Mutating a helical minibinder against a nucleotidyltransferase

The starting design was a 67-residue minibinder that laid two helices against its target, a nucleotidyltransferase. All structures were modeled, and the effects on binding were estimated from them without any experimental test.

Target sequence: MRETLKVINELKDKGLIIDYAIGGGIAALFYIEPFLTYDLDVFIISVERADEKNLILLSPMFNHLKSKGYSRKGEHIVIGGVPVQFIPADELEKEAVGNAKVIEYEGIKAKVITPEYLIAILLRAGRKKDIEKIEKLLEQTDVDRKKLEEILNKFGLKEKFKSLKEL

Starting binder sequence: RFTREERREYRRQFAKTYLQLLAEAIQAFRELPDFEDEEDRREYVESLENALEQLSRFIVEVWLQLQ

Predicted structure:
Amino acid sequence: MRETLKVINELKDKGLIIDYAIGGGIAALFYIEPFLTYDLDVFIISVERADEKNLILLSPMFNHLKSKGYSRKGEHIVIGGVPVQFIPADELEKEAVGNAKVIEYEGIKAKVITPEYLIAILLRAGRKKDIEKIEKLLEQTDVDRKKLEEILNKFGLKEKFKSLKEL
Amino acid sequence: RFTREERREYRRQFAKTYLQLLAEAIQAFRELPDFEDEEDRREYVESLENALEQLSRFIVEVWLQLQ
Repeated sequence: MRETLKVINELKDKGLIIDYAIGGGIAALFYIEPFLTYDLDVFIISVERADEKNLILLSPMFNHLKSKGYSRKGEHIVIGGVPVQFIPADELEKEAVGNAKVIEYEGIKAKVITPEYLIAILLRAGRKKDIEKIEKLLEQTDVDRKKLEEILNKFGLKEKFKSLKEL
Repeated sequence: RFTREERREYRRQFAKTYLQLLAEAIQAFRELPDFEDEEDRREYVESLENALEQLSRFIVEVWLQLQ
């Protein structure tokens, strides 16, 4: 895991990405009862191309990783023995990255998405397994309900959140 | 913040539960018919075990910081 985090942090240090945070199943496992997950989801804020489309520049990041000996395997790149999925952040996920908690592991700093943003991201995805994680997050960790309401309202998710409680 | 004993107990419970789930997942992968070579299957399963062990250690250590 130390090598994995060092490589991810090097992407930021070299300006190949602007910022990142750990999300998905691994981030949820900091807050709720254990469940099986095996990949590392990394939301990234990429350098944008200056053209008429919102193109995200990922080729320099992938070329750097390839030059370090890390190759793609489907949707993942194995880094230090860990399958990593790099996910370009949309507007909600960019905010999640900007508000992520900084942690330290074996002398290496990393960022982890907070419960409030995890709930919003899971709610937008809306799969049955995602809804189950939302319920566990609300039950098993101290969610800032004021902050959650602000996020849900900002990203148009308030009605979707209410419909969960009606079921 | 958790006490030293509470953090040690959390790591035990997490490791026990995660290892049970890991064993079930690995057994399912070992039974997959898509592998033509037993050595390829063994390498894949060992890779999965290593990844899950690294992730579980990371989660336990970081979880203690977030509490």

The binder's second helix made most of the interface. Its Leu55, Phe58, Ile59, Val62 and Leu66 covered a largely hydrophobic target surface that included Ile26, Phe30, Val82, Ile103 and Tyr105, while binder Gln54, Trp63 and Gln65 hydrogen-bonded to the target backbone. From the first helix, Phe14, Thr17 and Leu21 rested on the target loop at Pro34, Phe35 and Leu36. Each round mutated the running best, initially this design.

Round 1. Mutating arginine 57 to glutamate, in the second helix, was predicted to be harmful. The arginine had only grazed target Tyr105, and the variant could not be placed confidently. A negative charge may have been unwelcome near target Glu106.

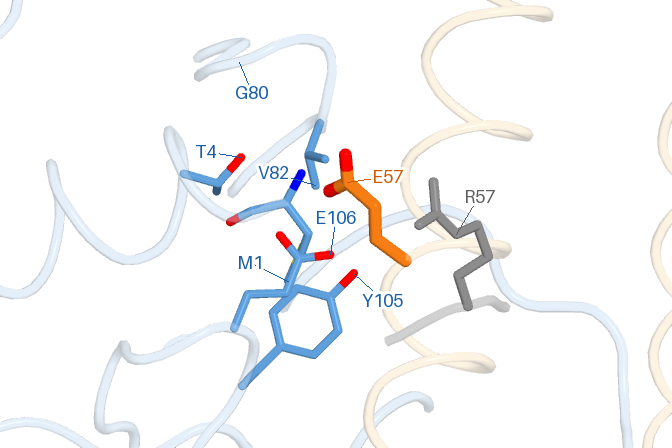
Arginine 57 (gray) to glutamate (orange), overlaid on the earlier pose, with target residues including Tyr105 and Glu106 in blue. Only one of the repeated predictions is pictured each time, with dashes for its possible hydrogen bonds; a bond that most other predictions lack is treated as absent in the text.

Round 2. Leucine 55 to lysine was expected to reduce affinity. The leucine had nestled among target Met1, Ile26, Tyr38, Asp39 and Val82. No reliable pose emerged for the lysine variant, perhaps because burying a charge among mostly nonpolar neighbors is costly.

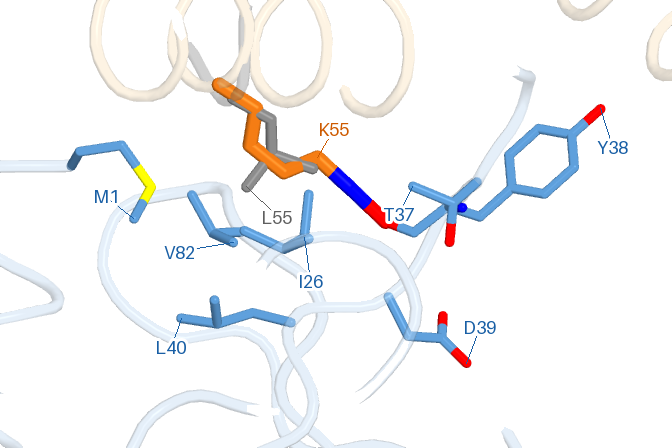
Leucine 55 to lysine, among target Ile26, Tyr38 and Val82.

Round 3. In the first helix, changing phenylalanine 14 to leucine lowered predicted affinity. The ring had lain against target Pro34, and the leucine's contacts were uncertain. Aromatic faces stack well on proline, which leucine probably could not reproduce.

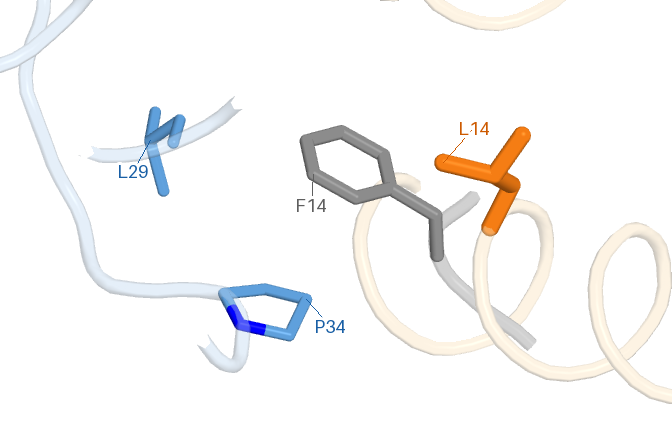
Phenylalanine 14 to leucine, overlaid on the earlier pose beside target Leu29 and Pro34.

Round 4. Phenylalanine 14 to valine was also predicted to be harmful. The model gave no dependable placement, but valine is short and nonaromatic, so poorer coverage of target Pro34 could explain this result as well.

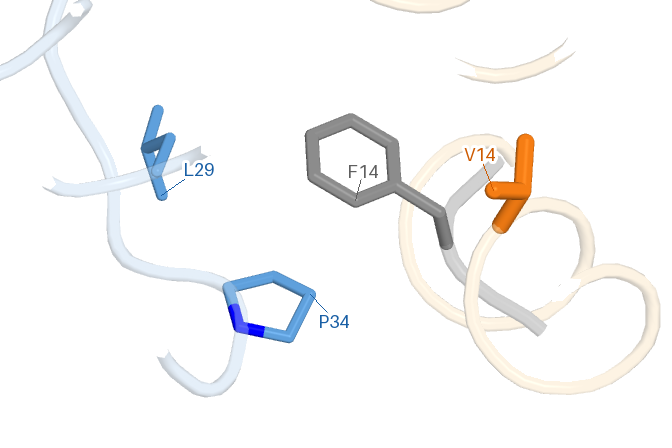
Phenylalanine 14 to valine, superimposed on the earlier pose near target Leu29 and Pro34.

Round 5. Late in the second helix, tryptophan 63 to glutamate was expected to weaken binding. The tryptophan had both leaned on target Phe30 and hydrogen-bonded to its backbone. The new arrangement was unresolved, though a carboxylate seemed a poor substitute for an aromatic surface bearing a hydrogen-bond donor.

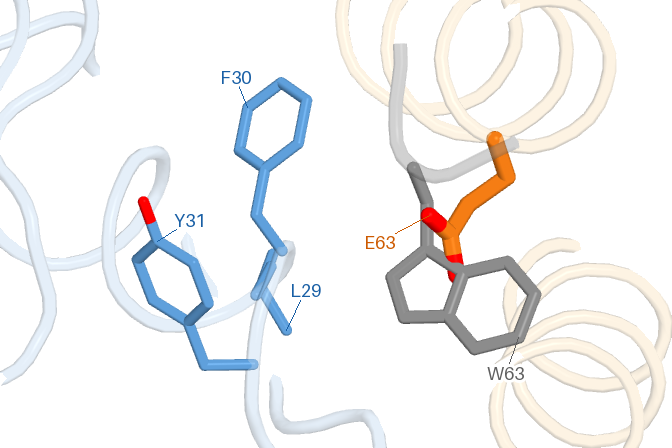
Tryptophan 63 to glutamate, beside target Leu29, Phe30 and Tyr31.

Round 6. Predicted affinity fell on mutating phenylalanine 58 to tyrosine. The phenylalanine had filled a pocket lined by target Met1, Leu5, Ile22, Ile26, Phe30, Ile103 and Tyr105. The variant had no trustworthy pose; its added hydroxyl may have lacked room or a polar partner.

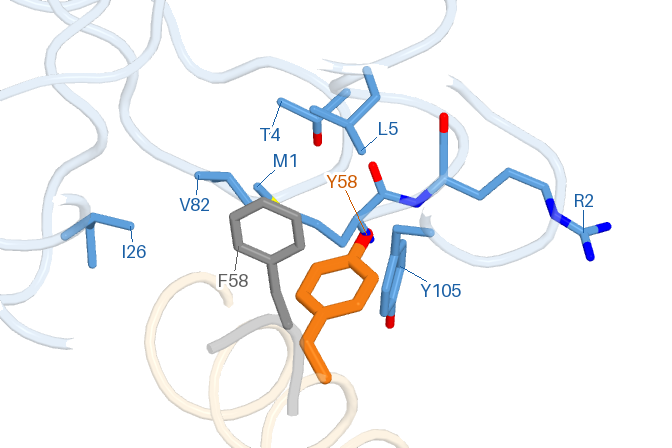
Phenylalanine 58 to tyrosine, overlaid on the earlier pose among target Met1, Leu5, Ile26 and Tyr105.

Round 7. Glutamate 61 to aspartate, in the second helix, was predicted to be harmful. The glutamate had run alongside target Tyr105, while the aspartate's position remained uncertain. With the charge unchanged, shorter reach or aspartate's weaker preference for helices was a plausible cause.

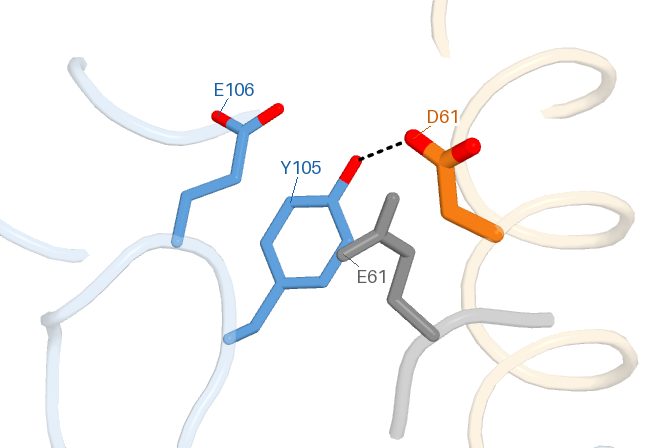
Glutamate 61 to aspartate, near target Tyr105 and Glu106.

Round 8. Leucine 21 to glutamine, in the first helix, was expected to enhance affinity, and the variant became the running best. The leucine had touched target Phe35 and Leu36. Glutamine gave up Phe35 but stayed against Leu36 and hydrogen-bonded to its backbone, suggesting that this loop welcomed polar partners. Elsewhere, binder Gln67 gained a hydrogen bond to the target Phe30 backbone and binder Leu66 reached target Val112, although binder Leu55 lost target Met1.

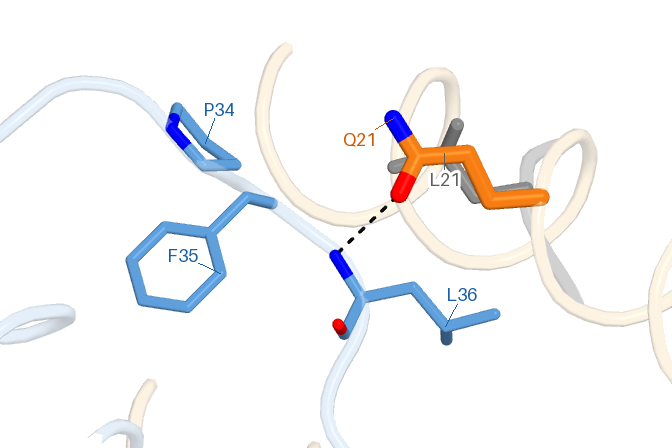
Leucine 21 to glutamine, beside target Pro34, Phe35 and Leu36.

Round 9. Changing arginine 57 to histidine was expected to reduce affinity. In the running best, the arginine formed a salt bridge with target Glu106. The variant could not be reliably positioned, but losing that charge pairing would fit both this mostly neutral histidine and the earlier glutamate.

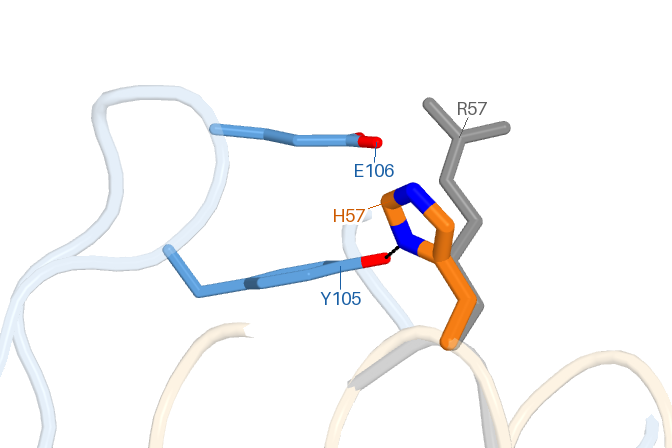
Arginine 57 to histidine, near target Tyr105 and Glu106.

Round 10. Asparagine 50 to serine, arginine 57 to serine and phenylalanine 58 to leucine were together predicted to be very harmful. The asparagine had only brushed target Gly81, whereas the arginine had paired with target Glu106 and the phenylalanine had occupied the hydrophobic pocket. Losing the charge and underfilling the pocket were likely costs, but the new pose was uncertain and no mutation was isolated.

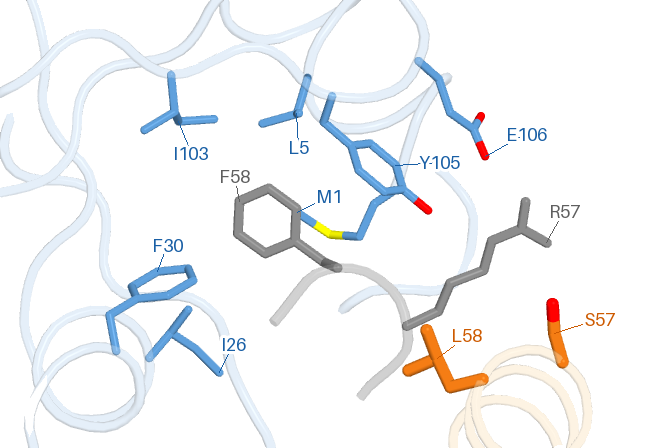
Phenylalanine 58 to leucine and arginine 57 to serine, overlaid on the earlier pose near target Phe30, Tyr105 and Glu106.

Round 11. A large drop in predicted affinity followed the mutation of glutamate 61 to tyrosine. The glutamate had contacted target Tyr105, and no convincing placement was found for its replacement. That modest contact did not explain the size of the loss.

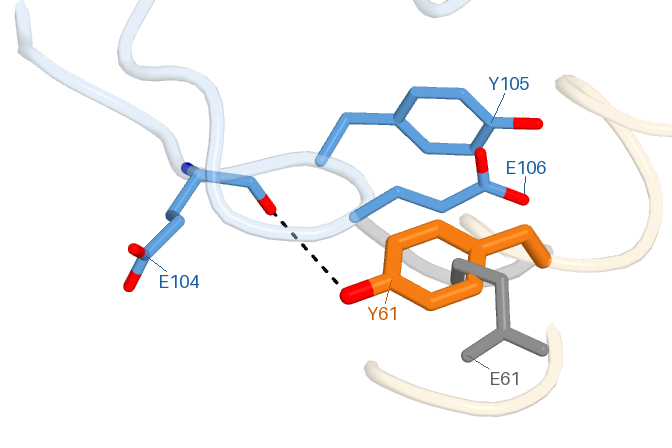
Glutamate 61 to tyrosine, beside target Glu104, Tyr105 and Glu106.

Round 12. Arginine 7 to lysine, phenylalanine 14 to tryptophan and leucine 22 to histidine, all in the first helix, were jointly predicted to be helpful and were carried forward. Position 7 made no lasting target contact before or after. Tryptophan preserved the phenylalanine's packing against target Leu29 and Pro34 and added a hydrogen bond to the Ile32 backbone. Where leucine had skimmed target Leu36, histidine settled against it and bonded to the target Thr37 backbone. Rings offering both packing and hydrogen bonding seemed to suit this loop, though neither could be credited alone.

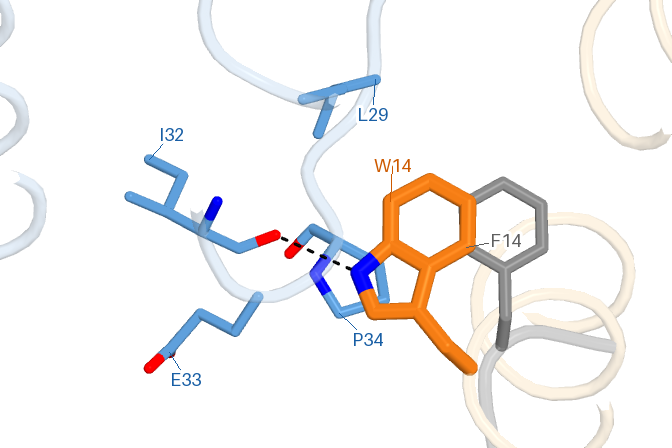
Phenylalanine 14 to tryptophan, with target Leu29, Ile32, Glu33 and Pro34.

Round 13. In the second helix, combining alanine 51 to valine, valine 62 to serine and leucine 66 to isoleucine was expected to reduce affinity. Val51 packed against target Tyr38 and Pro83, where alanine had made only glancing contact. Ile66 kept target Tyr31 and traded Lys101 for Phe30, Ile103 and Val112. Ser62 kept target Phe30 but lost Ile103 and Val112, and binder His22 lost its hydrogen bond. A small polar serine on this hydrophobic patch may have outweighed the gains, but the effects were inseparable.

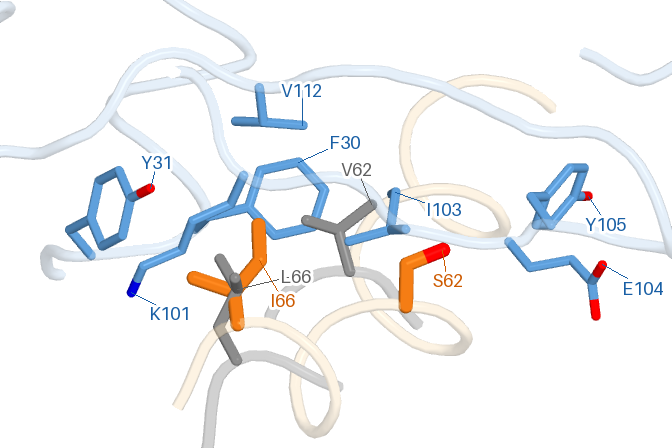
Leucine 66 to isoleucine and valine 62 to serine, near target Phe30, Tyr31, Ile103 and Val112.

Round 14. Glutamine 54 to glutamate was predicted to be harmful. The glutamine had hydrogen-bonded to the backbones of target Met1 and Gly80 and rested on Val82; glutamate kept only the Met1 bond. An amide can both donate and accept hydrogen bonds, so the missing donor probably cost the link to Gly80.

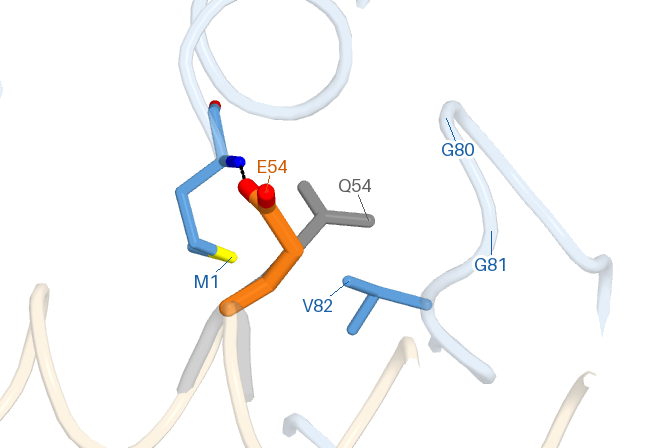
Glutamine 54 to glutamate, among target Met1, Gly80 and Val82.

Round 15. Tyrosine 18 to leucine, asparagine 50 to alanine and glutamine 54 to glutamate were together expected to reduce affinity sharply. In the first helix, Leu18 retained target Pro34 but lost the tyrosine's contact with Leu29 and its bond to the Thr37 backbone. Binder His22 also lost its bond there. Position 50 still just grazed target Gly81, and Glu54 again lacked the bond to target Gly80. The loss exceeded that from Glu54 alone, plausibly through a looser hold on the loop.

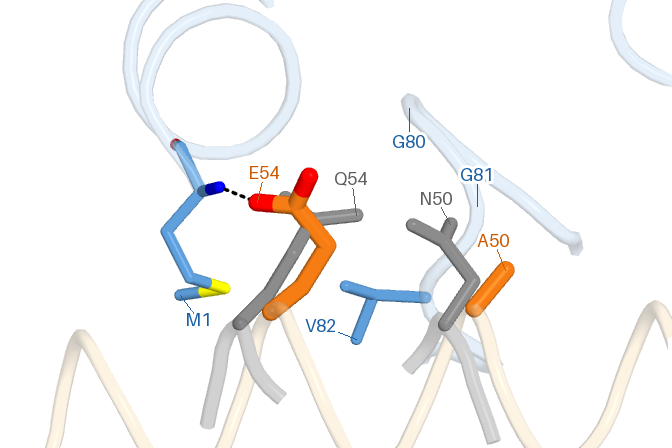
Glutamine 54 to glutamate and asparagine 50 to alanine, near target Met1, Gly80, Gly81 and Val82.

Round 16. With tryptophan 14 to asparagine, glutamine 21 to glutamate and leucine 55 to asparagine, predicted affinity fell steeply. The tryptophan and glutamine had both rested on target Pro34, and the leucine on target Ile26, Tyr38 and Val82. The new contacts could not be established, but removing nonpolar bulk from both helices was a likely cause.

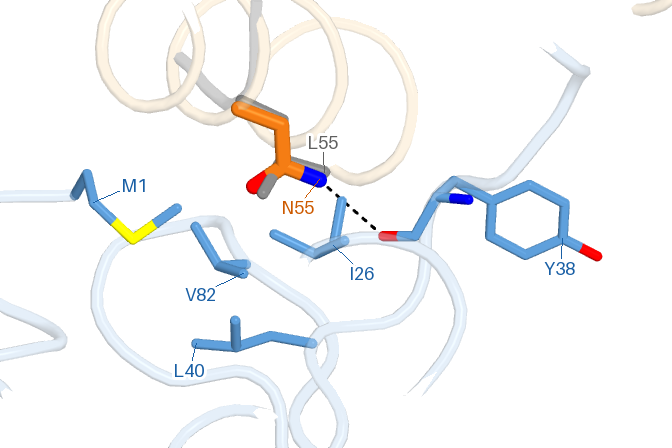
Leucine 55 to asparagine, among target Ile26, Tyr38 and Val82.

Round 17. Isoleucine 59 to leucine, in the second helix, was expected to enhance affinity and was kept. Leucine retained target Leu29 and Phe30 but lost Ile26. Nearby, binder Leu52, Leu55 and Phe58 gained contact with target Tyr38, Met1 and Ile103, respectively, while binder Gln65 stopped packing against target Glu104. Moving the side chain's branch outward may have let the helix seat better.

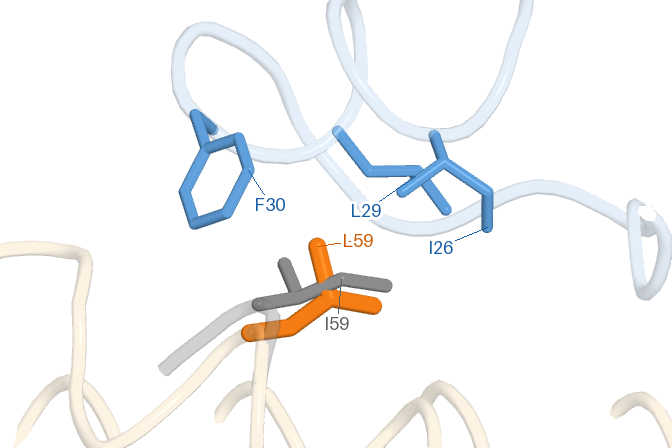
Isoleucine 59 to leucine, beside target Ile26, Leu29 and Phe30.

The round 17 design was the best overall and was predicted to bind far better than the start. It carried arginine 7 to lysine, phenylalanine 14 to tryptophan, leucine 21 to glutamine, leucine 22 to histidine and isoleucine 59 to leucine.

Final binder sequence: RFTREEKREYRRQWAKTYLQQHAEAIQAFRELPDFEDEEDRREYVESLENALEQLSRFLVEVWLQLQ

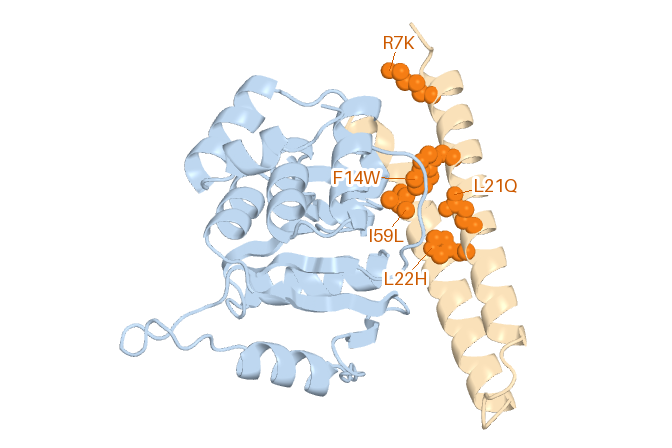
The final complex, with the target in pale blue, the binder in pale orange and the mutated side chains as orange spheres.

For this target, the predictions favored a nonpolar stripe on the binder's second helix: leucines at 55 and 59, phenylalanine at 58 and, less certainly, Val62 and Leu66. Along its edges they favored an amide at 54, arginine at 57, glutamate at 61 and tryptophan at 63. Against the target loop from Ile32 to Thr37, they favored rings that also hydrogen-bond to backbone, namely binder Trp14, Tyr18 and His22, though that evidence came from combined mutations. Glutamine was preferred to leucine at binder position 21, even though its initial hydrogen bond was absent from the final model. The predictions argued against putting charged or polar groups into the stripe, removing the ring at 14, and replacing the backbone-bonding side chains at 54 and 63 with carboxylates.